# Designing a minibinder against a Holliday junction resolvase

The starting design is an 87-residue minibinder that sits against strands and a helix of a Holliday junction resolvase from Burkholderiales. None of these binders has been made or assayed, so every structure and binding effect is a prediction.

Target sequence: MAGLSRNKGKAGERELARLLADLTGHDVRRRVRQHDGDDDLVGVPGWSIEAKRYKAAPPALVAQWWGQAVEQSRRTNALPALFYRADRADWRVVWPAGLHQSPRPQPLPPGFVDTLTGDPLTWWRMVRGLAAT

Starting binder: MRYFIRIRVRAKGYDPDKAEELAKKVLKEFKKKKGYKEDFANALGVPFPDPEDPDKVIFTVIILAPSLSEEDAVELAELVLKALKKL

Folding the sequences together gives this model.
């Protein structure tokens, strides 16, 4: 039981790392050291990547996962991006709204109500080239 | 310069999968109708209760379409809004 759940998450992270490497052109890898149950992807400059691969992704759970992504992003002084995938669905991304605005909205990173969601290609097209600060 | 179209939607409900799918369908059809080569994209904001109508929510749709003319951007925004109001 625990082995199957861990394998789905591990396989999901490998899938996402390949997707992000292809999408961004960066060398994206799974982090060697992780906290319990949380896997990080590293290699996208300025971004802290949180990945969740679960059977379902109801809105309340996505909001909780965003909180985890924010907490992780503070450890690395990077912007949080939450990638999640439910069974029979494609990857979806949650990220801070308003990064292209001047001045940027405060506080950063924002609470869930001030986020955008979309597919990985849309996320990257909107954020690539933005300063991490 | 990137071109973002910002649409504010007032609707009786919010289904992010259905909203994203409907928006993408409108974007794809508009691209073909007008002859654009660029694929357009969309992202959704998180819904919040409409302070003026307790039966409704408000959410934002952002459209990424840097090649659009201003006239076509207005038309596209109206089409997306019309489609999403039917949610």
């Amino acid at each position: 039981m625990a082995g199957l759940s861990r394998n789905k998450g591990k396989a999901g992270e490998r899938e996402l790392a390949r997707l992000l490497a292809d999408l961004t052109g960066h060398d994206v890898r799974r982090r060697v050291r992780q906290h319990d149950g949380d896997d990080d992807l590293v290699g996208v400059p300025g971004w802290s990547i949180e990945a969740k691969r679960y059977k379902a992704a109801p809105p309340a759970l996505v909001a909780q996962w965003w909180g985890q992504a924010v907490e992780q992003s503070r450890r690395t002084n990077a912007l949080p991006a939450l990638f999640y995938r439910a069974d029979r669905a494609d990857w979806r991304v949650v990220w801070p709204a308003g990064l292209h605005q001047s001045p940027r909205p405060q506080p950063l990173p924002p609470g869930f109500v001030d986020t955008l969601t979309g597919d990985p290609l849309t996320w990257w097209r909107m954020v690539r080239g933005l300063a991490a600060t | 310069m990137r071109y973002f179209i910002r649409i504010r939607v007032r609707a009786k409900g919010y289904d992010p999968d259905k909203a994203e799918e409907l928006a993408k369908k409108v974007l794809k059809e508009f691209k073909k109708k007008k002859g654009y080569k660029e694929d357009f994209a969309n992202a959704l904001g998180v819904p919040f209760p409409d302070p003026e109508d307790p039966d409704k929510v408000i959410f934002t749709v952002i459209i990424l379409a840097p090649s659009l003319s201003e006239e076509d951007a207005v038309e596209l925004a109206e089409l997306v809004l019309k489609a999403l109001k039917k949610l």

The binder's second strand pairs with the target through a backbone hydrogen bond from Leu44 to target Thr117. Its first helix forms salt bridges with target Arg92 and Asp119, while Phe4, Ile62 and Leu64 lie against a surface formed by target His100, Leu116, Arg125 and Met126.

Each step mutates the parent sequence, the best design so far, and is judged against it. Mutations always refer to the binder.

## Step 1

Q: In the binder's first helix, Asp17 forms a salt bridge with target Arg92, and in its second strand, Leu44 bonds to the backbone of target Thr117. What does D17S/L44N do?

A: Predicted binding is reduced. The binder adopts a different pose, where neither new residue keeps a steady contact. The blame cannot be divided between the two mutations.

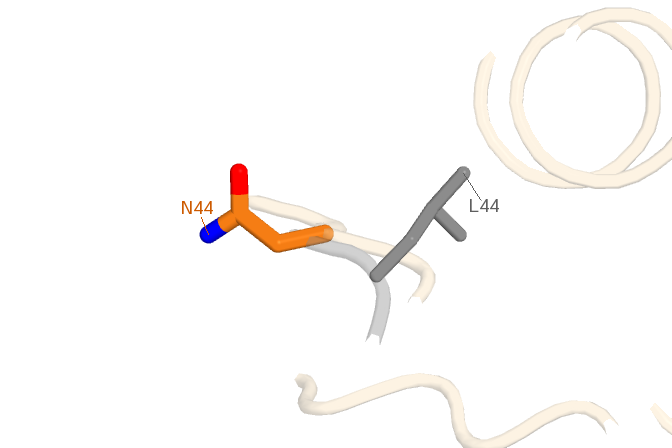
L44N, with the old binder laid onto the new pose and no target residue near enough to draw; close-ups show old side chains in gray, new ones in orange and target residues in blue. Only one of the repeated predictions is pictured each time, with dashes for its possible hydrogen bonds; only those that persist from model to model count as bonds in the text.

## Step 2

Q: Binder Arg2, in a loop, sits near the like charge of target Arg128, and Ala41, in the second strand, rests on target Thr122. How does R2Y/A41L fare?

A: It is predicted to strengthen binding and becomes the parent sequence. Tyr2 lies against target Arg125 and hydrogen-bonds to it, while Leu41 reaches Leu121, Thr122 and Arg125. Binder Asp39 loses its backbone hydrogen bond to Arg125. Relief of repulsion and fuller coverage of the target helix may both contribute.

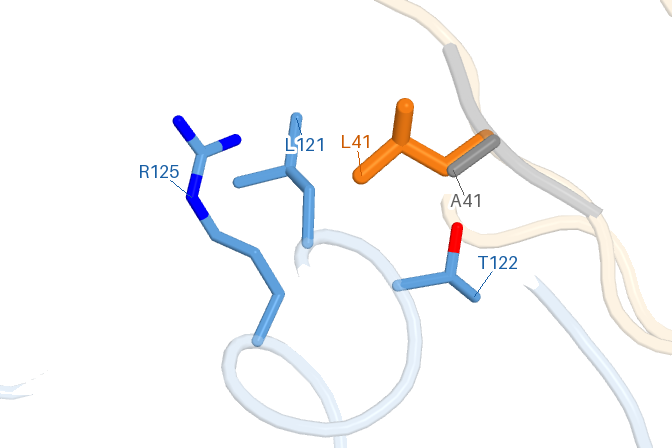
A41L beside target Leu121, Thr122 and Arg125.

## Step 3

Q: Asn42, in the binder's second strand, only grazes target Gly118 and Thr122. Does N42T matter?

A: Predicted binding is essentially unchanged, and the parent stays. Threonine brushes the same residues, suggesting that this position contributes little.

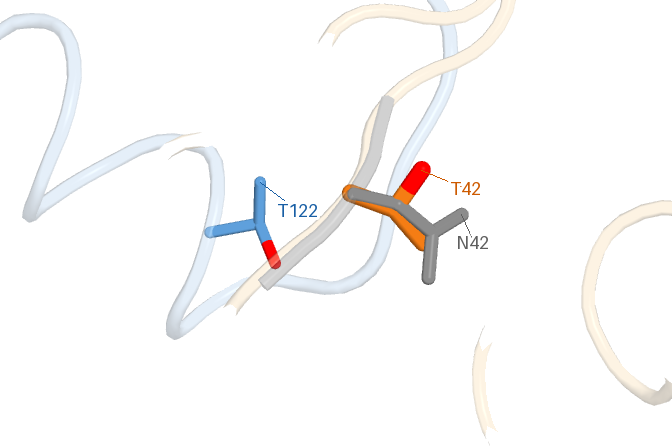
N42T near target Thr122.

## Step 4

Q: Lys24, in the binder's first helix, forms a salt bridge with target Asp119. What follows from K24H?

A: The variant is far inferior by the score. His24 has no steady contact, and binder Tyr2 loses its hydrogen bond to target Arg125. Histidine is shorter and mostly uncharged at neutral pH, so it probably cannot replace lysine opposite the aspartate.

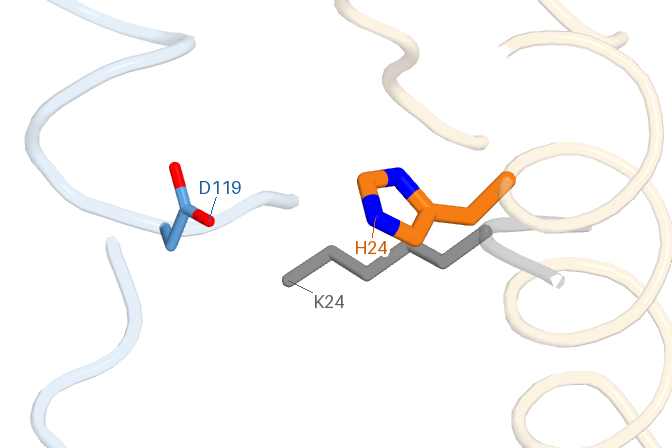
K24H with target Asp119.

## Step 5

Q: From the binder's first strand, Arg6 hydrogen-bonds to the backbone of target His100. What is the effect of R6S?

A: Predicted binding holds about level, so the parent is kept. The pose is different, with Ser6 making a backbone-to-backbone hydrogen bond to target Thr115. A similar outcome can thus conceal a different arrangement.

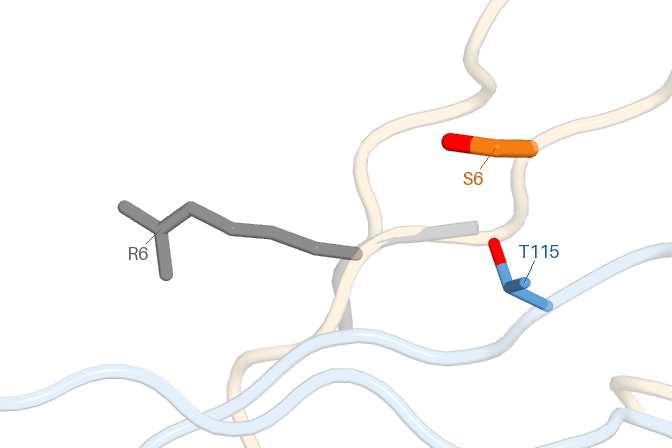
R6S and target Thr115, with the old binder laid onto the new pose.

## Step 6

Q: Ala43, in the binder's second strand, sits against target Trp95. How does A43Q compare?

A: Predicted binding is sharply reduced. No reliable pose emerges, so new contacts cannot be assigned. A plausible explanation is that the space fits a methyl group but not a long, polar side chain.

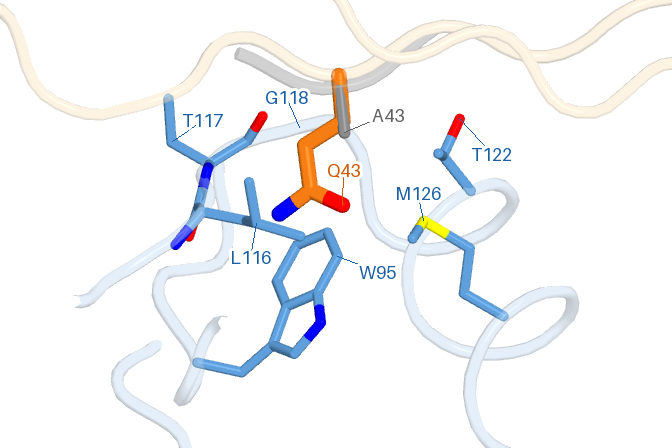
A43Q laid onto the earlier design's pose, among target Trp95, Leu116, Thr117, Gly118, Thr122 and Met126.

## Step 7

Q: Binder Leu41 covers target Leu121, Thr122 and Arg125. What happens with L41E?

A: The mutation is predicted to weaken binding. Glu41 gains a salt bridge with Arg125 and a hydrogen bond to Thr122, and binder Asp39 recovers its bond to Arg125. However, Glu41 leaves Leu121 and sits near negative target Asp119, while binder Tyr2 loses its hold on Arg125. The new polar bonds apparently do not repay these costs.

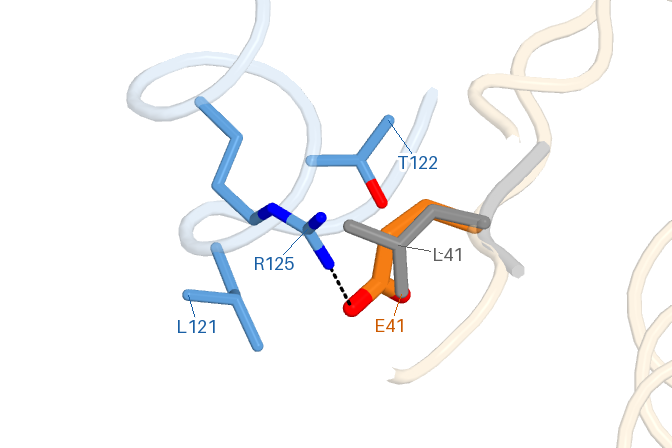
L41E beside target Leu121, Thr122 and Arg125.

## Step 8

Q: Binder Asp17 pairs with the charge of target Arg92. What does D17E change?

A: By the score, very little, and the parent stands. The longer Glu17 only skims target Ala89 and Arg92. This salt bridge seems dispensable, perhaps because binder Glu20 also pairs with Arg92.

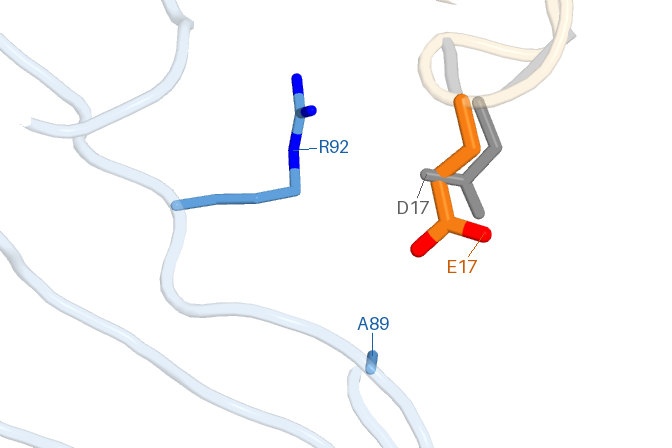
D17E near target Ala89 and Arg92.

## Step 9

Q: Val46, in the loop after the binder's second strand, leans on target Phe112 and Val113. How does V46T fare?

A: Predicted binding falls. Thr46 hydrogen-bonds to target Thr115, including through the backbone, but gives up Phe112 and Val113. That nonpolar contact is probably worth more than the bonds replacing it.

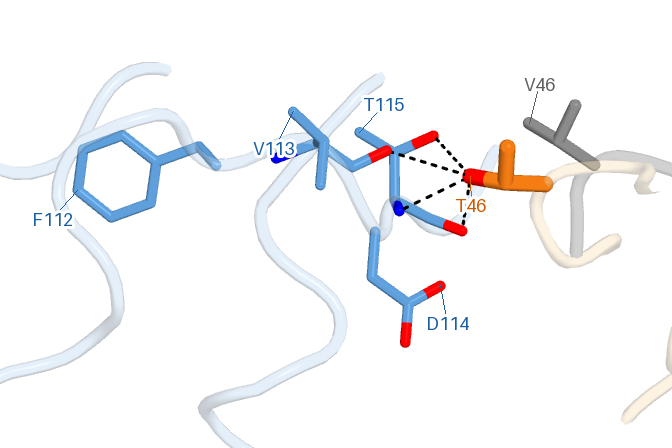
V46T with target Phe112, Val113, Asp114 and Thr115.

## Step 10

Q: Binder Leu44 pairs with target Thr117 through the backbone. What does L44N do on its own?

A: It is predicted to weaken binding greatly. The backbone bond survives, but binder Val46 comes away from target Phe112 and Val113, and Tyr2 no longer lies against Arg125. Leucine may help seat the strand in a way that polar asparagine cannot. This mutation could account for the loss in step 1, although the parent there was different.

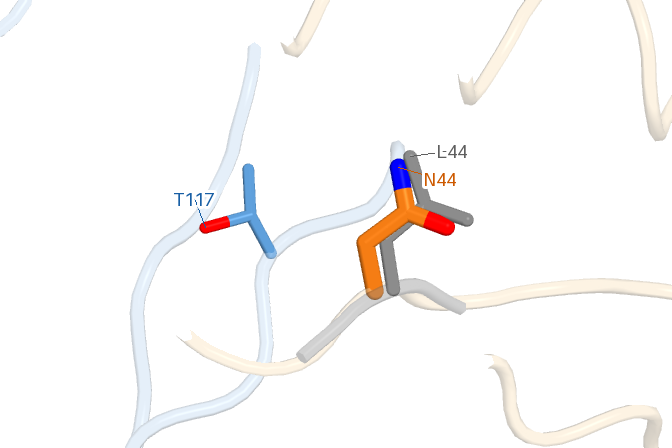
L44N beside target Thr117.

## Step 11

Q: Binder Leu41 spans target Leu121, Thr122 and Arg125, and Leu44 bonds to Thr117. What is the result of L41A/L44I?

A: This pair is markedly inferior by the score. Ala41 reaches only Thr122, while Ile44 retains the backbone bond. Lost coverage of the target helix is a likely factor, but isoleucine's branched shape may also cost something.

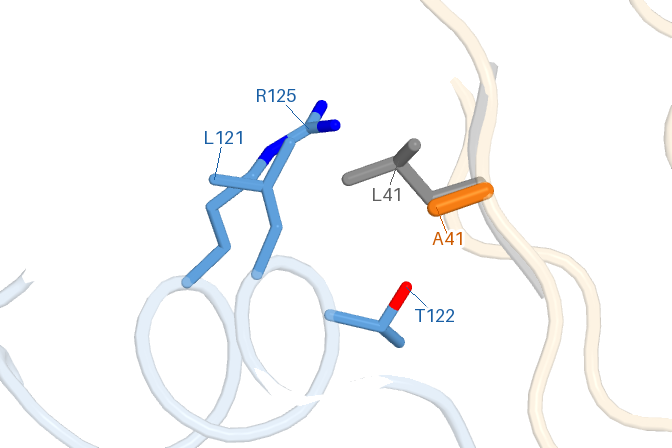
L41A beside target Leu121, Thr122 and Arg125.

## Step 12

Q: Glu20, in the binder's first helix, forms a salt bridge with target Arg92 and lies near the like charge of Asp119. How does E20P turn out?

A: Predicted binding drops steeply. The pose shifts and Pro20 has no steady contact. Binder Lys24 loses target Asp119, and Val46 loses Phe112 and Val113. Proline lacks the amide hydrogen that a helix needs, so distortion may add to the loss of charge.

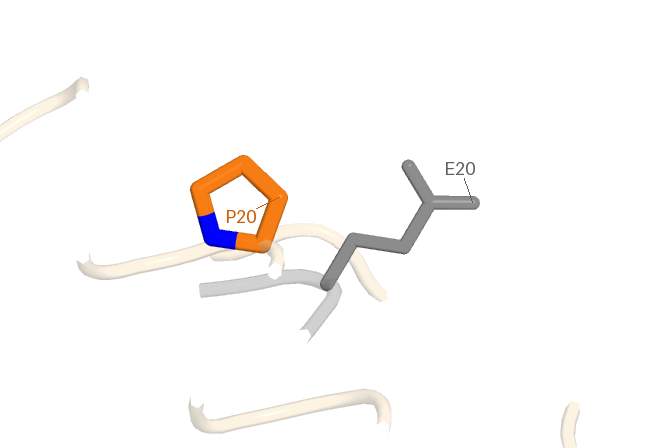
E20P, with the old binder laid onto the new pose and no target residue close enough to draw.

## Step 13

Q: Binder Leu41 lies across target Leu121, Thr122 and Arg125. What comes of L41H?

A: Predicted binding is reduced. His41 touches all three and adds a hydrogen bond to Arg125, but binder Tyr2 stops resting on that arginine. As with glutamate, a polar group here seems to compete with Tyr2 and to suit the patch less well than leucine.

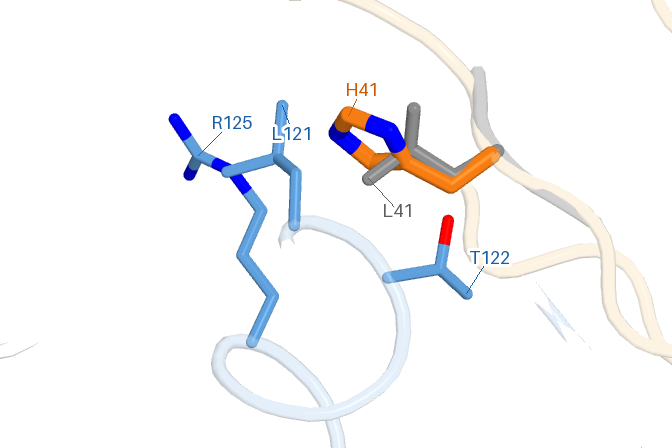
L41H beside target Leu121, Thr122 and Arg125.

## Step 14

Q: Binder Val46 contacts target Phe112 and Val113. What does V46Q do?

A: The variant is superior by the score and becomes the parent. Gln46 keeps both contacts and adds a hydrogen bond to target Thr115, while binder Leu44 settles against Thr117. Unlike threonine, glutamine appears long enough to cover the nonpolar residues and still reach a polar partner.

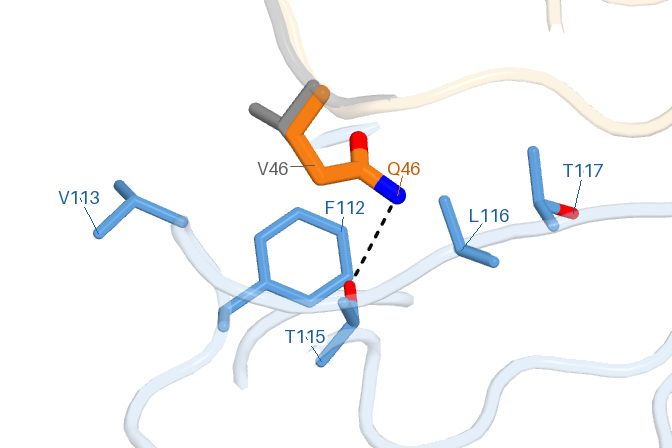
V46Q with target Phe112, Val113, Thr115, Leu116 and Thr117.

## Step 15

Q: Pro16, in the binder's first helix, has only a glancing contact with target Arg92. What is the effect of P16I?

A: Predicted binding is improved, and the mutation is carried forward. Ile16 presses against target Arg92 and Thr117. Binder Gln46 gains a hydrogen bond to Thr117, Ile62 reaches Met126, and Glu20 is no longer close to Asp119, though Leu44 loses its packing on Thr117. The larger nonpolar side chain probably fills space that proline left open.

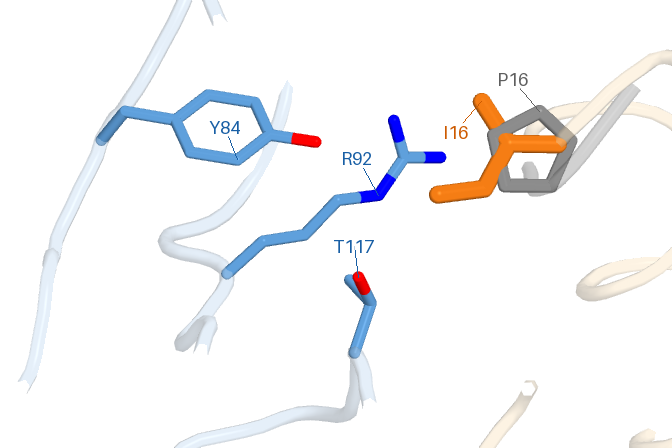
P16I with target Tyr84, Arg92 and Thr117.

## Step 16

Q: Binder Arg6 bonds to the backbone of target His100, and Leu64, in the third strand, rests on target Arg125 and Met126. How does R6Q/L64Y fare?

A: The pair is predicted to weaken binding severely. In a different pose, Gln6 just brushes target Thr115 and Thr117, and Tyr64 has no steady contact. Since position 6 tolerated serine, the bulky tyrosine is the likelier cause, but it is not tested alone.

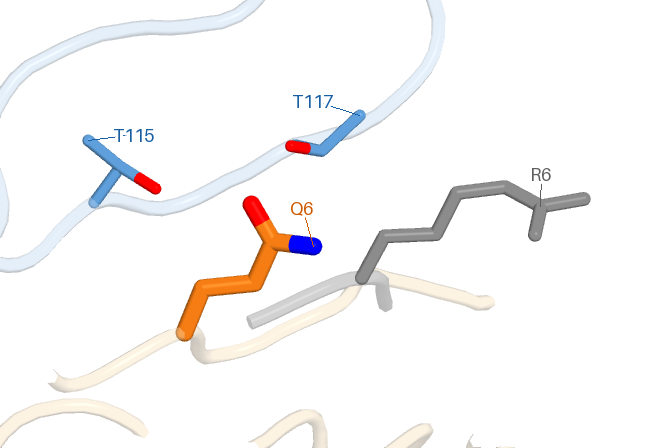
R6Q near target Thr115 and Thr117, with the old binder laid onto the new pose.

## Step 17

Q: Binder Arg6 reaches the backbone of target His100, while Asn42 grazes Gly118 and Thr122. What follows from R6L/N42K?

A: Predicted binding is about the same, and the parent is retained. Leu6 has no steady contact, and Lys42 lightly touches target Gly118, Asp119 and Thr122. Binder Phe4 loses His100 and Lys24 loses its salt bridge. The contacts do not explain why this costs so little, given step 4, though Lys42 may supply some compensating charge near Asp119.

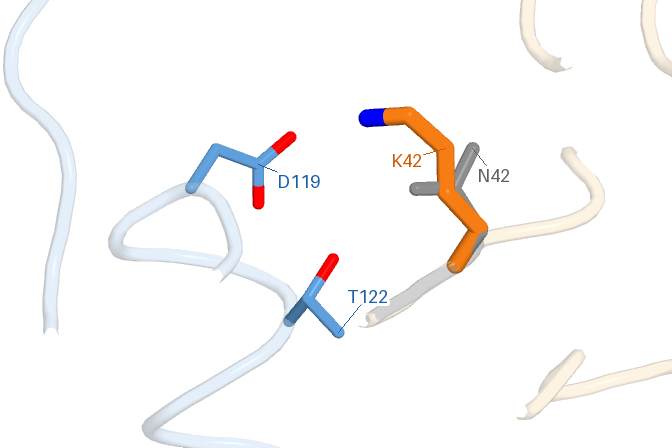
N42K near target Asp119 and Thr122.

## Step 18

Q: Phe4, in the binder's first strand, lies against target His100 and Met126, and Leu44 pairs with Thr117. What does F4A/L44P do?

A: The result is far inferior by the score. The pose shifts, Ala4 scarcely reaches His100, and Pro44 keeps a backbone bond to Thr117. Binder Tyr2 loses target Arg125 and Ile16 loses Arg92. New contacts from Asp39 to Arg125, Leu41 to Met126 and Ala43 to Leu116 do not compensate. Either the missing ring or a proline in the pairing strand could be responsible.

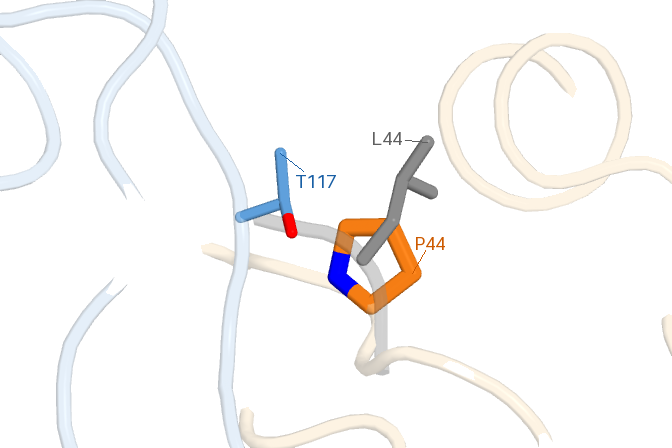
L44P beside target Thr117.

## Step 19

Q: Binder Tyr2 lies against target Arg125 and hydrogen-bonds to it. How does Y2F compare?

A: Predicted binding is effectively unchanged, so tyrosine stays. Phe2 keeps the packing without the hydrogen bond, suggesting that the ring matters more than the hydroxyl.

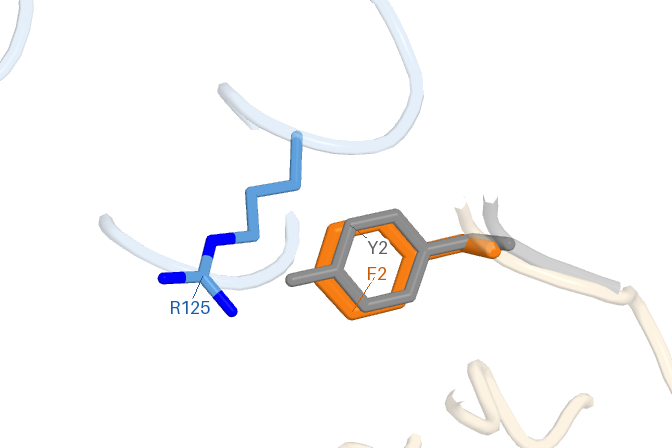
Y2F beside target Arg125.

## The resulting design

The best design is the parent from step 15, carrying R2Y/P16I/A41L/V46Q. It is far superior to the start by the score, and its interface is predicted with confidence.

Final binder: MYYFIRIRVRAKGYDIDKAEELAKKVLKEFKKKKGYKEDFLNALGQPFPDPEDPDKVIFTVIILAPSLSEEDAVELAELVLKALKKL

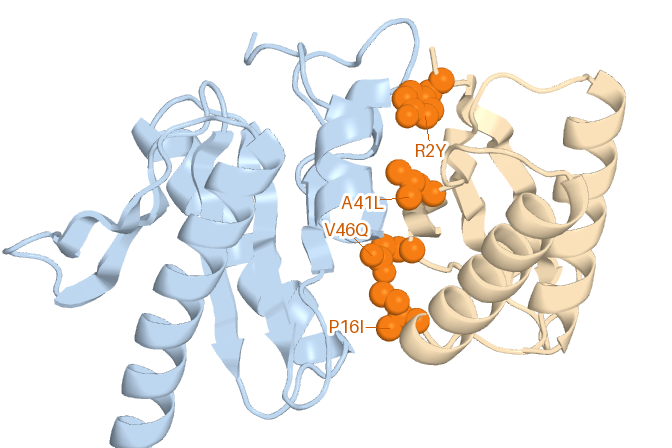
The whole final complex, with the target in pale blue, the binder in pale orange and side chains that differ from the start as orange spheres.

## What this target wants from a binder

The predictions favor a binder strand paired with target Thr117, with leucine at 44 and a small alanine at 43 against Trp95. On the target helix, they favor leucine at binder position 41 over Leu121 and Thr122, and an aromatic ring at 2 against Arg125. Binder Phe4, Ile62 and Leu64 complete the cover around target Met126, though their individual contributions are not isolated.

At binder position 46, glutamine is favored, touching target Phe112 and Val113 while hydrogen-bonding to Thr115 and Thr117. The binder's first helix does best with isoleucine at 16 and glutamate at 20 facing target Arg92, and lysine at 24 facing Asp119. Positions 6, 17 and 42 appear more forgiving.

The predictions disfavor polar replacements at 41 and 44, glutamine at 43, histidine at 24, threonine at 46 and proline within the helix at 20. Across this surface, an added hydrogen bond is favored when it preserves the nonpolar contacts around it, and disfavored when it displaces them.